# Reading a nanobody interface with thioredoxin domain-containing protein 9

The target is thioredoxin domain-containing protein 9 from Sophophora, possibly one domain of it: MEMELDHLDDLKVLREQRLHEMKELNNKKQEWLKCGHGTYTELAGEKEFFETSKKSNNIVIHFYCDGNERCRIVDMHLMILASKHVETKFCKLNADKSPFLTSRLRIVVMPTIALVKDSKVEGFIVGFTNLGNCDDFSTEMLEWRIGQSGAIDYNGDLMQPPEGKRKPCQID

The binder starts as this nanobody: EVQLVESGGGLVQAGGSLRLSCVASGIDIDGASMAWYRQPPGNERDWVATIMEVLTVYADSVKGRFTVSRDNAKNTLYLQMNSLEPEDTATYYCWDDKNKIWGQGTLVTVSS

Structure prediction before any mutation:
């Protein structure tokens, strides 16, 4: 008995299912864009963060301090990832303007990225220790680390770090 | 007068589950920053979990096993504890950040 079937009706059903799924995905993307996802936003303070957390279940938030070069490096990567992962709200907040939040989240090192999935803080990326401990990590490496938390829809292999670009990043 | 009253503690076997309740009076817990702490016998009080609005955060030792929630209609904060281990044995306290008030605590004993 042949298990491979060449039926026009089966192909039509599969095609219709794929079309429906694409329309639903596009509708979700438009809803997220209306909520302000898709851009990397600076929050004015803790009040705005809590309002954001009521509207967005998945958040990537960078706690930064002024004059910190590593925080600027994080900003560059997150700006790229915000436009790619519109399912998630990407934002930053000055740690000096968020003493309550940084205290309760136990944030003492800047940069620190807090990773929120379904309104639960799933983890943190603290400094660059888990990014190769150097300044020139790739956007893909950061994306992979964020993806391990579930805060974004990651399409790659969560068990294998990205190999793509060879980084001159040396272990210190 | 602000009061927090914990309940739901007891003896449970390792691997079991237990739900603690913290009934608040004199404050509205809707949107409040509240937390659970625990004090193992003979040790200092340790942080367990915090809820701020809808956002929750957990100590590494309980993450994935414990869940904080609240029921605004009952003015009650909950701690659902799953996969309990003997190291979870402690008196559990509810805390309100705004008023800086502790409850009286409820004892949880996890036997092996």
């Amino acid at each position: 008995m042949e298990m491979e079937l060449d039926h026009l009706d089966d192909l039509k059903v599969l095609r219709e299912q794929r079309l429906h799924e694409m329309k639903e995905l596009n509708n979700k993307k438009q809803e997220w864009l209306k909520c302000g996802h898709g851009t990397y936003t600076e929050l004015a303070g803790e009040k705005e963060f809590f309002e954001t957390s009521k509207k967005s279940n998945n958040i990537v938030i960078h706690f930064y301090c002024d004059g910190n070069e590593r925080c600027r490096i994080v900003d560059m990567h997150l700006m790229i990832l915000a436009s790619k992962h519109v399912e998630t709200k990407f934002c930053k907040l000055n740690a000096d303007k968020s003493p309550f939040l940084t205290s309760r989240l136990r944030i003492v090192v800047m940069p620190t990225i807090a990773l929120v999935k379904d309104s639960k803080v799933e983890g943190f990326i603290v400094g660059f220790t888990n990014l190769g401990n150097c300044d020139d990590f790739s956007t893909e490496m950061l994306e992979w680390r964020i993806g391990q938390s579930g805060a974004i829809d990651y399409n790659g292999d969560l068990m294998q770090p990205p190999e793509g670009k060879r980084k001159p990043c040396q272990i210190d | 007068e602000v009061q927090l009253v914990e309940s739901g503690g007891g003896l449970v076997q390792a691997g079991g589950s237990l739900r603690l309740s913290c009934v608040a009076s004199g404050i509205d817990i809707d949107g409040a920053s509240m937390a659970w702490y625990r004090q193992p016998p003979g040790n200092e009080r340790d942080w367990v979990a915090t809820i701020m609005e809808v956002l929750t955060v957990y100590a590494d030792s309980v993450k994935g096993r414990f869940t904080v929630s609240r029921d605004n209609a009952k003015n009650t904060l909950y701690l659902q504890m799953n996969s309990l281990e003997p190291e979870d044995t402690a008196t559990y306290y509810c805390w309100d950040d705004k008023n800086k008030i502790w409850g009286q605590g409820t004892l949880v004993t996890v036997s092996s």

The target site includes helical residues Phe49, Phe50, Lys54, Phe100, Arg104 and Leu105, along with a strand-and-loop stretch from Val116 to Gly123. Numbering runs sequentially along each chain, without an antibody scheme.

All structures and outcomes here come from prediction, not from laboratory measurement. Each round edits the parent, the best design so far, and is ranked against it.

## The salt bridges

Q: What happens with Glu53→Tyr/Asp97→Tyr, in the binder's CDR2 and CDR3 loops?

A: The variant ranks far worse. Binder Glu53 and Asp97 form salt bridges with target Lys54 and Arg104, respectively. The tyrosines still touch those partners but offer no negative charge, a likely cost that cannot be divided between the edits.

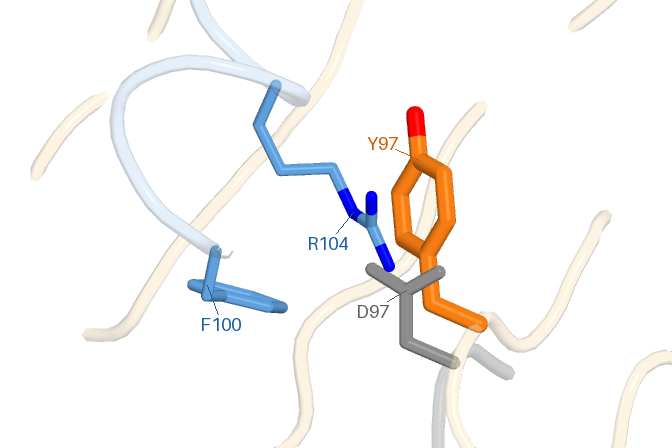
Asp97→Tyr is shown with the old side chain gray, the new one orange, and target Phe100 and Arg104 blue. The close-ups each come from a single predicted structure, whose polar contacts are dashed; the discussion ignores those that don't recur across predictions.

Q: What about Asp97→Glu alone?

A: It ranks worse. The bridge to target Arg104 survives, but contact with target Phe100 disappears. Glutamate is one methylene longer, so reach seems to matter alongside charge.

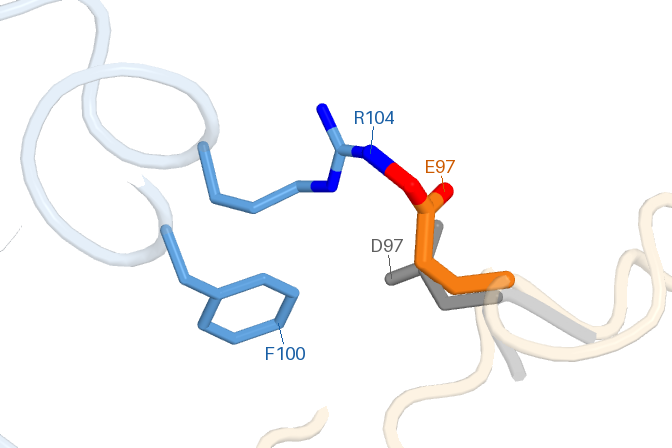
Asp97→Glu appears beside target Phe100 and Arg104.

## Around the target's helices

Q: How does Met52→Ser, in CDR2, fare?

A: It ranks far worse, with no reliable binding arrangement predicted. Methionine lies against target Phe50, Phe100, Leu101, Arg104 and Leu105. Small, polar serine probably cannot cover this largely hydrophobic patch.

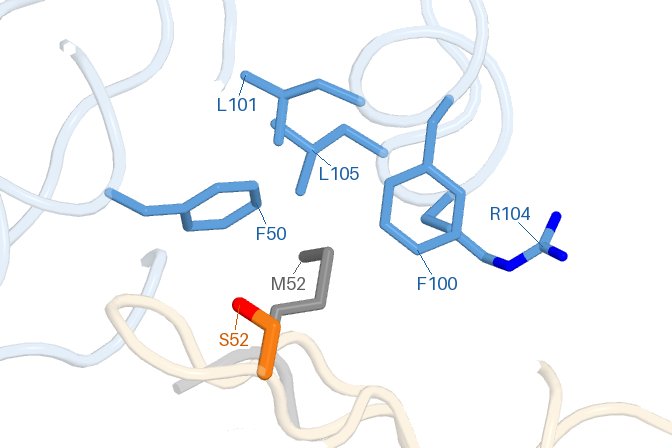
Met52→Ser is overlaid on the parent's pose near target Phe50, Phe100 and Leu105.

Q: Where does the CDR2 pair Met52→His/Leu55→Met land?

A: Far worse than the parent, with its placement uncertain. Histidine brings polarity to that same patch, while flexible methionine replaces a leucine nestled against target Phe49, Val116, Ser119 and Val121. Either could be responsible.

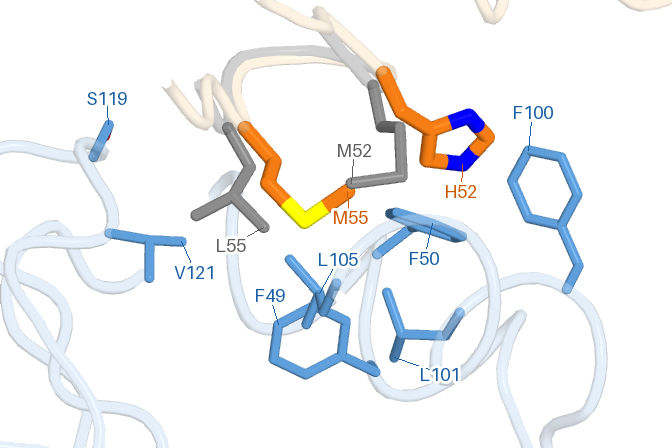
Met52→His/Leu55→Met is overlaid on the parent's pose near target Phe49, Phe100 and Val121.

Q: What does Asp97→Trp do?

A: The ranking is far worse, and the predicted complex is unreliable. A bulky neutral ring cannot reproduce aspartate's bridge to target Arg104, and may also be hard to accommodate.

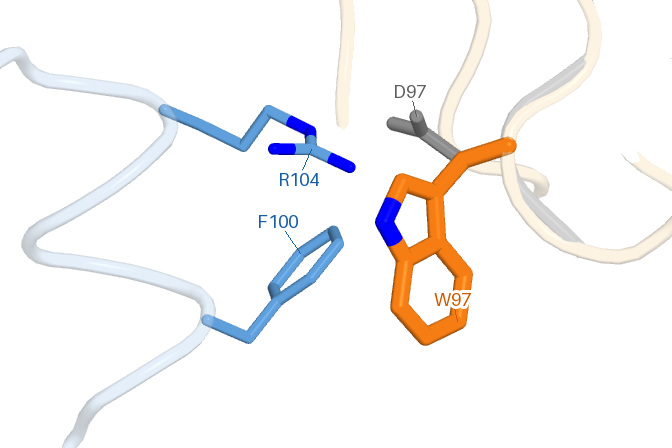
Asp97→Trp is overlaid on the parent's pose beside target Phe100 and Arg104.

Q: And Ser33→Ala/Leu55→Phe/Thr56→Tyr, spanning CDR1 and CDR2?

A: This ranks far worse, without a dependable pose. In the parent, Ser33 touches target Phe100, and Thr56 makes backbone-to-backbone hydrogen bonds with target Ser119 and Val121. Adjacent aromatic rings might disturb that pairing, though no edit is isolated.

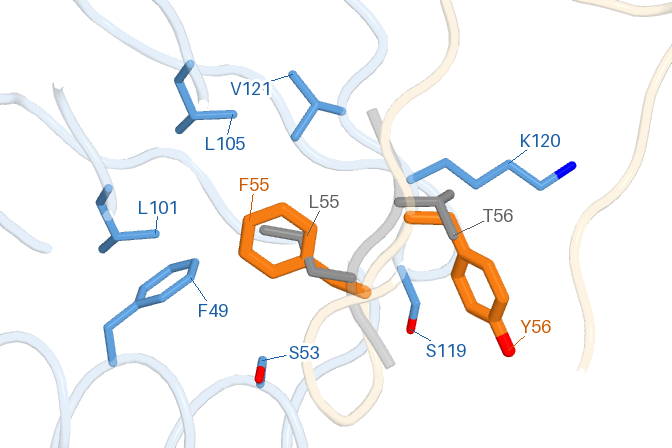
Leu55→Phe/Thr56→Tyr appears with target Phe49, Ser119 and Val121.

Q: What follows from Met52→Trp/Glu53→Ser/Val54→Ser, all in CDR2?

A: A far worse ranking and an unsettled position on the target. The edits enlarge binder residue 52, remove the charge facing target Lys54, and replace a valine that only grazes target Ser53 and Ser119. Crowding and lost attraction are both plausible.

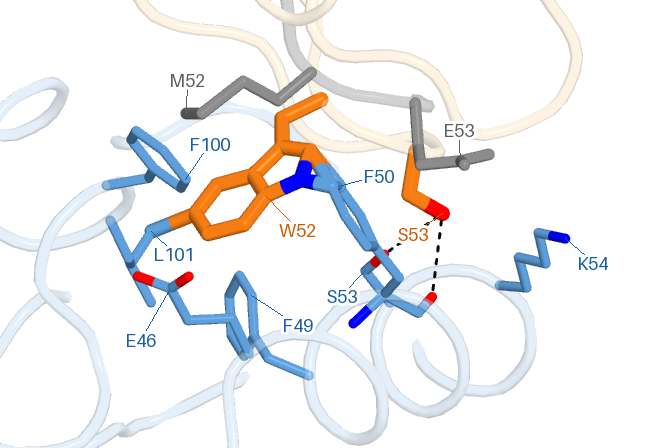
Met52→Trp/Glu53→Ser appears with target Phe50, Lys54 and Phe100.

Q: How does Met52→Leu/Tyr58→Asn, also in CDR2, compare?

A: It ranks better and becomes the parent. Leucine keeps a hydrophobic side chain against target Phe50, Phe100 and Arg104, giving up Leu101 and Leu105. Binder residue 58 has no persistent target contact before or after.

Elsewhere, binder Val54 settles against target Ser53 and binder Lys63 against target Glu122, while binder Asp97 leaves target Phe100. The binder may sit a little differently, but these contacts do not reveal which edit helps.

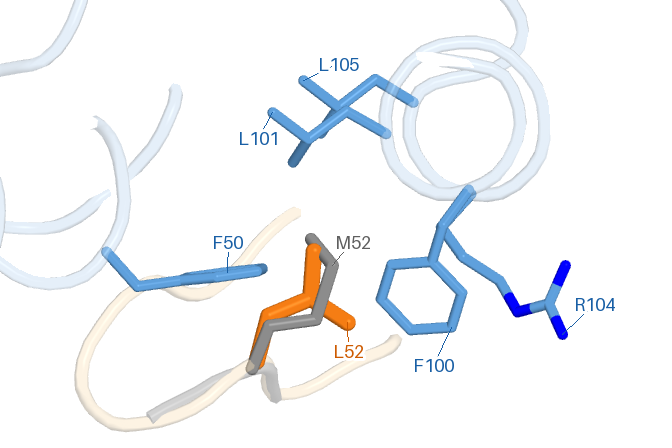
Met52→Leu appears among target Phe50, Phe100, Leu101, Arg104 and Leu105.

## CDR2 and its neighbouring loops

Q: From this parent, what does Leu52→Met/Leu55→Ser give?

A: A design that ranks far worse and cannot be placed with confidence. Met52 is tolerated in the starting design, so suspicion falls on Ser55, which offers little nonpolar surface to target Phe49, Val116 and Val121.

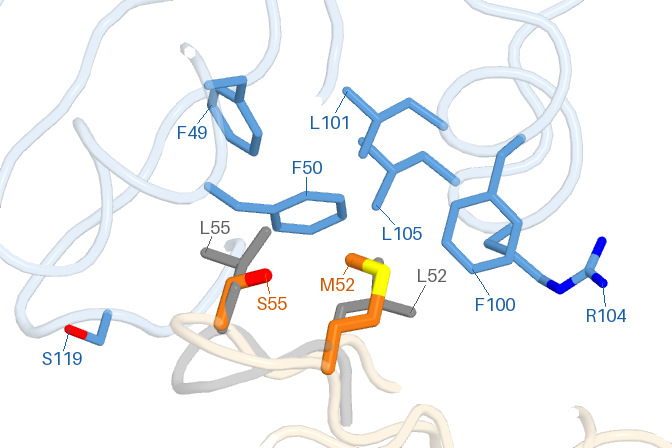
Leu52→Met/Leu55→Ser is overlaid on the parent's pose near target Phe49, Phe100 and Ser119.

Q: What if the only edit is Glu53→Asp?

A: The variant ranks better and is carried forward. The shorter acid keeps the bridge to target Lys54 and stops touching target Phe50. It may hold its charge more suitably, though the contacts alone do not explain the gain.

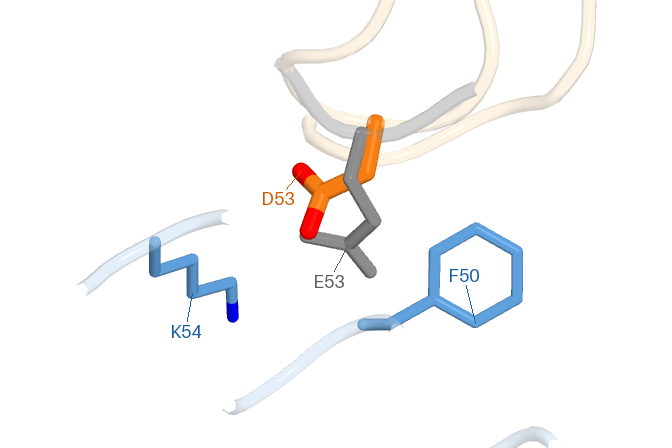
Glu53→Asp appears beside target Phe50 and Lys54.

Q: How does Ser33→Gly/Leu55→Tyr turn out?

A: It ranks far worse, leaving no trustworthy pose. Glycine removes the side chain touching target Phe100 and may loosen CDR1, while tyrosine may be too large for leucine's place beside target Phe49.

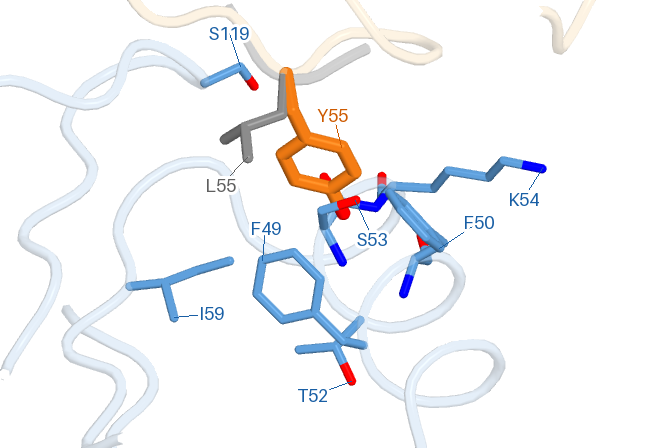
Leu55→Tyr is overlaid on the parent's pose near target Phe49, Ser53 and Ser119.

Q: What about Ser33→Leu/Val54→Asn/Thr56→Tyr?

A: The combination ranks far worse, and its placement is doubtful. Binder Val54, now resting against target Ser53 and Lys54, turns polar, while residues 33 and 56 grow. Tyr56 has now appeared in two poorly ranked variants, but never alone.

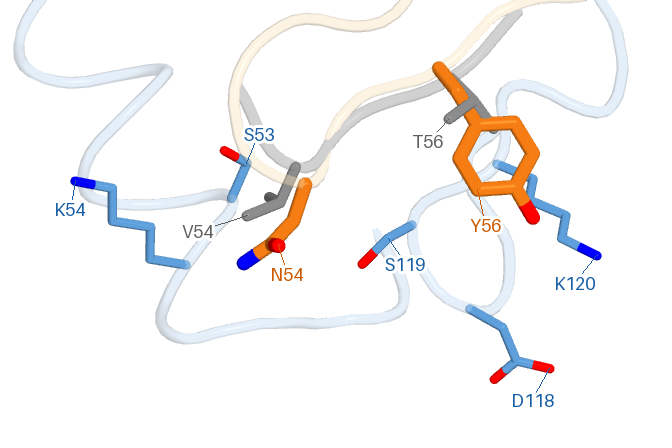
Val54→Asn/Thr56→Tyr is overlaid on the parent's pose near target Ser53, Lys54 and Ser119.

Q: In CDR3, what comes of Asp97→Glu/Lys100→Gln?

A: Together they rank far worse. Binder Glu97 retains the bridge to target Arg104 and gains contact with target Phe100. Replacing binder Lys100 removes a positive charge near that arginine, and the glutamine finds no lasting partner. These seemingly helpful changes do not explain the result, although Glu97 also ranks worse in its earlier round.

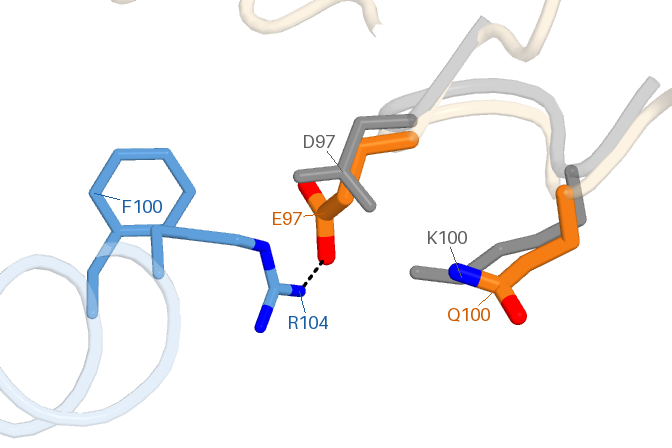
Asp97→Glu/Lys100→Gln appears beside target Phe100 and Arg104.

Q: What does Leu52→Met do by itself?

A: The ranking is about level, and the parent keeps leucine. Methionine adds contacts with target Leu101 and Leu105 to no evident benefit. Either hydrophobic side chain seems to serve, which cautions against crediting leucine alone for the earlier gain.

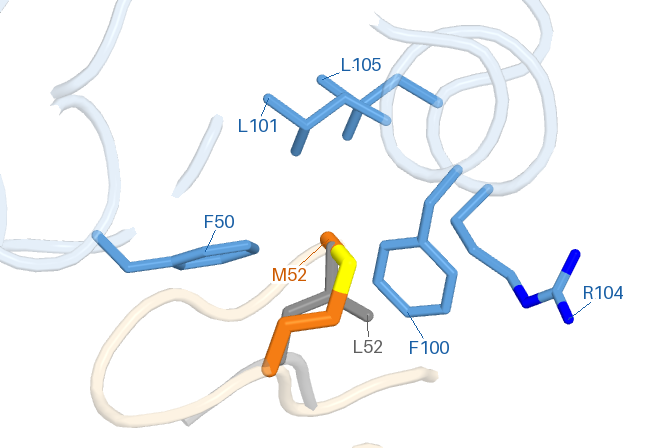
Leu52→Met appears among target Phe50, Phe100, Leu101, Arg104 and Leu105.

## Along the target's strand

Q: Where does Val57→Ala/Asp97→Met, in CDR2 and CDR3, rank?

A: Far worse, with no convincing arrangement of the complex. Alanine trims a side chain that meets target Leu105 and Val121, and methionine removes the charge paired with target Arg104. Both losses could contribute.

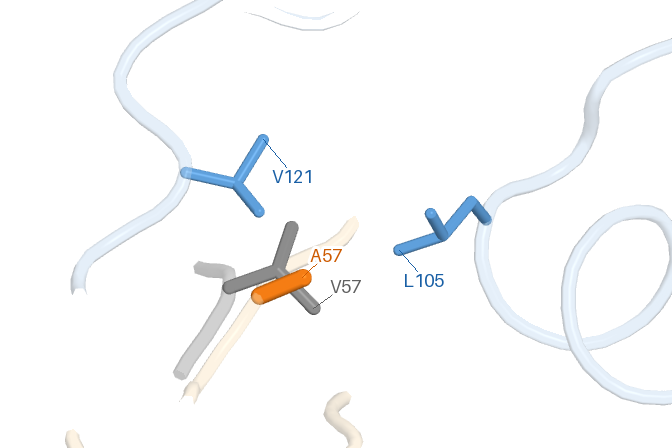
Val57→Ala appears beside target Leu105 and Val121.

Q: And Leu55→Asn on its own?

A: It ranks far worse, and the pose becomes uncertain. Asparagine is near leucine in size but polar, suggesting that target Phe49, Val116 and Val121 need a hydrophobic partner.

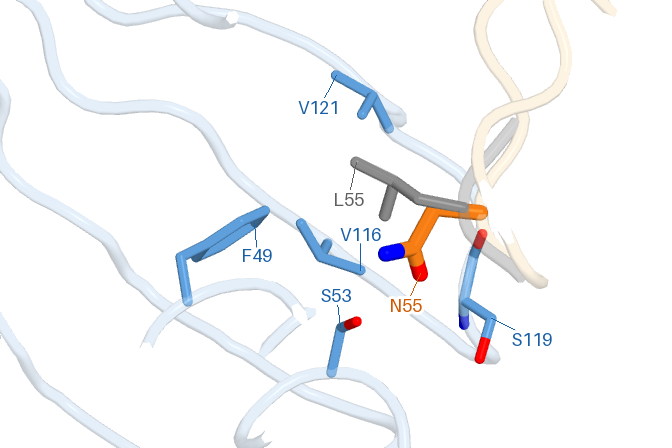
Leu55→Asn is overlaid on the parent's pose near target Phe49, Val116 and Val121.

Q: What happens with Ser33→Thr/Thr56→Arg/Lys98→Pro, one edit in each CDR?

A: This ranks better and becomes the parent. Binder Arg56 preserves the backbone pairing with target Ser119 and Val121, adds a hydrogen bond to the backbone of target Asp118, and lies along target Lys120. Binder Thr33 still touches target Phe100, while binder Leu52 trades target Phe50 for Leu105.

Neither lysine nor proline at binder position 98 steadily contacts the target, though proline could stiffen CDR3. Arginine's reach is an appealing explanation, but the gain belongs to the edits as a group.

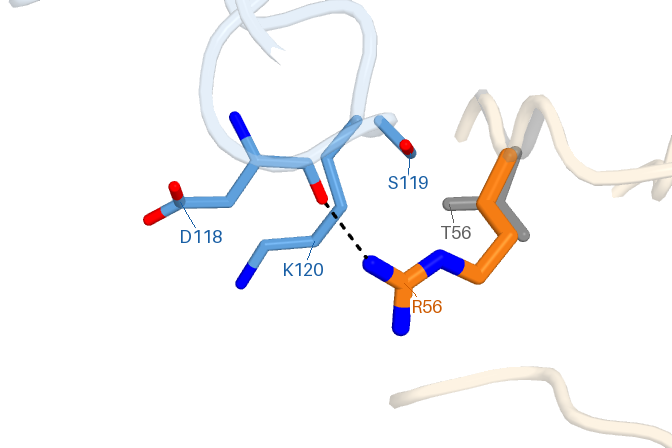
Thr56→Arg appears beside target Asp118, Ser119 and Lys120.

## The whole interface

The best design overall is: EVQLVESGGGLVQAGGSLRLSCVASGIDIDGATMAWYRQPPGNERDWVATILDVLRVNADSVKGRFTVSRDNAKNTLYLQMNSLEPEDTATYYCWDDPNKIWGQGTLVTVSS

It carries Ser33→Thr/Met52→Leu/Glu53→Asp/Thr56→Arg/Tyr58→Asn/Lys98→Pro, ranks far better than the start, and has a confidently predicted interface.

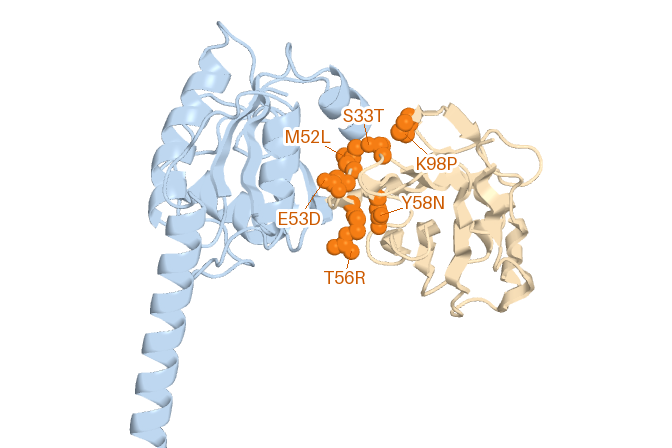
The whole complex shows the target in pale blue and the binder in pale orange, with side chains that differ from the start as orange spheres.

The predictions favor a hydrophobic CDR2 core flanked by short acids. On the binder, that means leucine or methionine at 52, leucine at 55 and probably valine at 57, with aspartates at 53 and 97 facing target Lys54 and Arg104. They also favor keeping binder residue 56 paired with the target's backbone, with arginine there supported only in combination with Thr33 and Pro98.

The clearest things to avoid, by the same predictions, are serine at 52, asparagine at 55, and glutamate or tryptophan at 97. Aromatic rings at 52, 55 or 56 and loss of the acid at 53 also look unfavorable, though that evidence comes only from combined edits.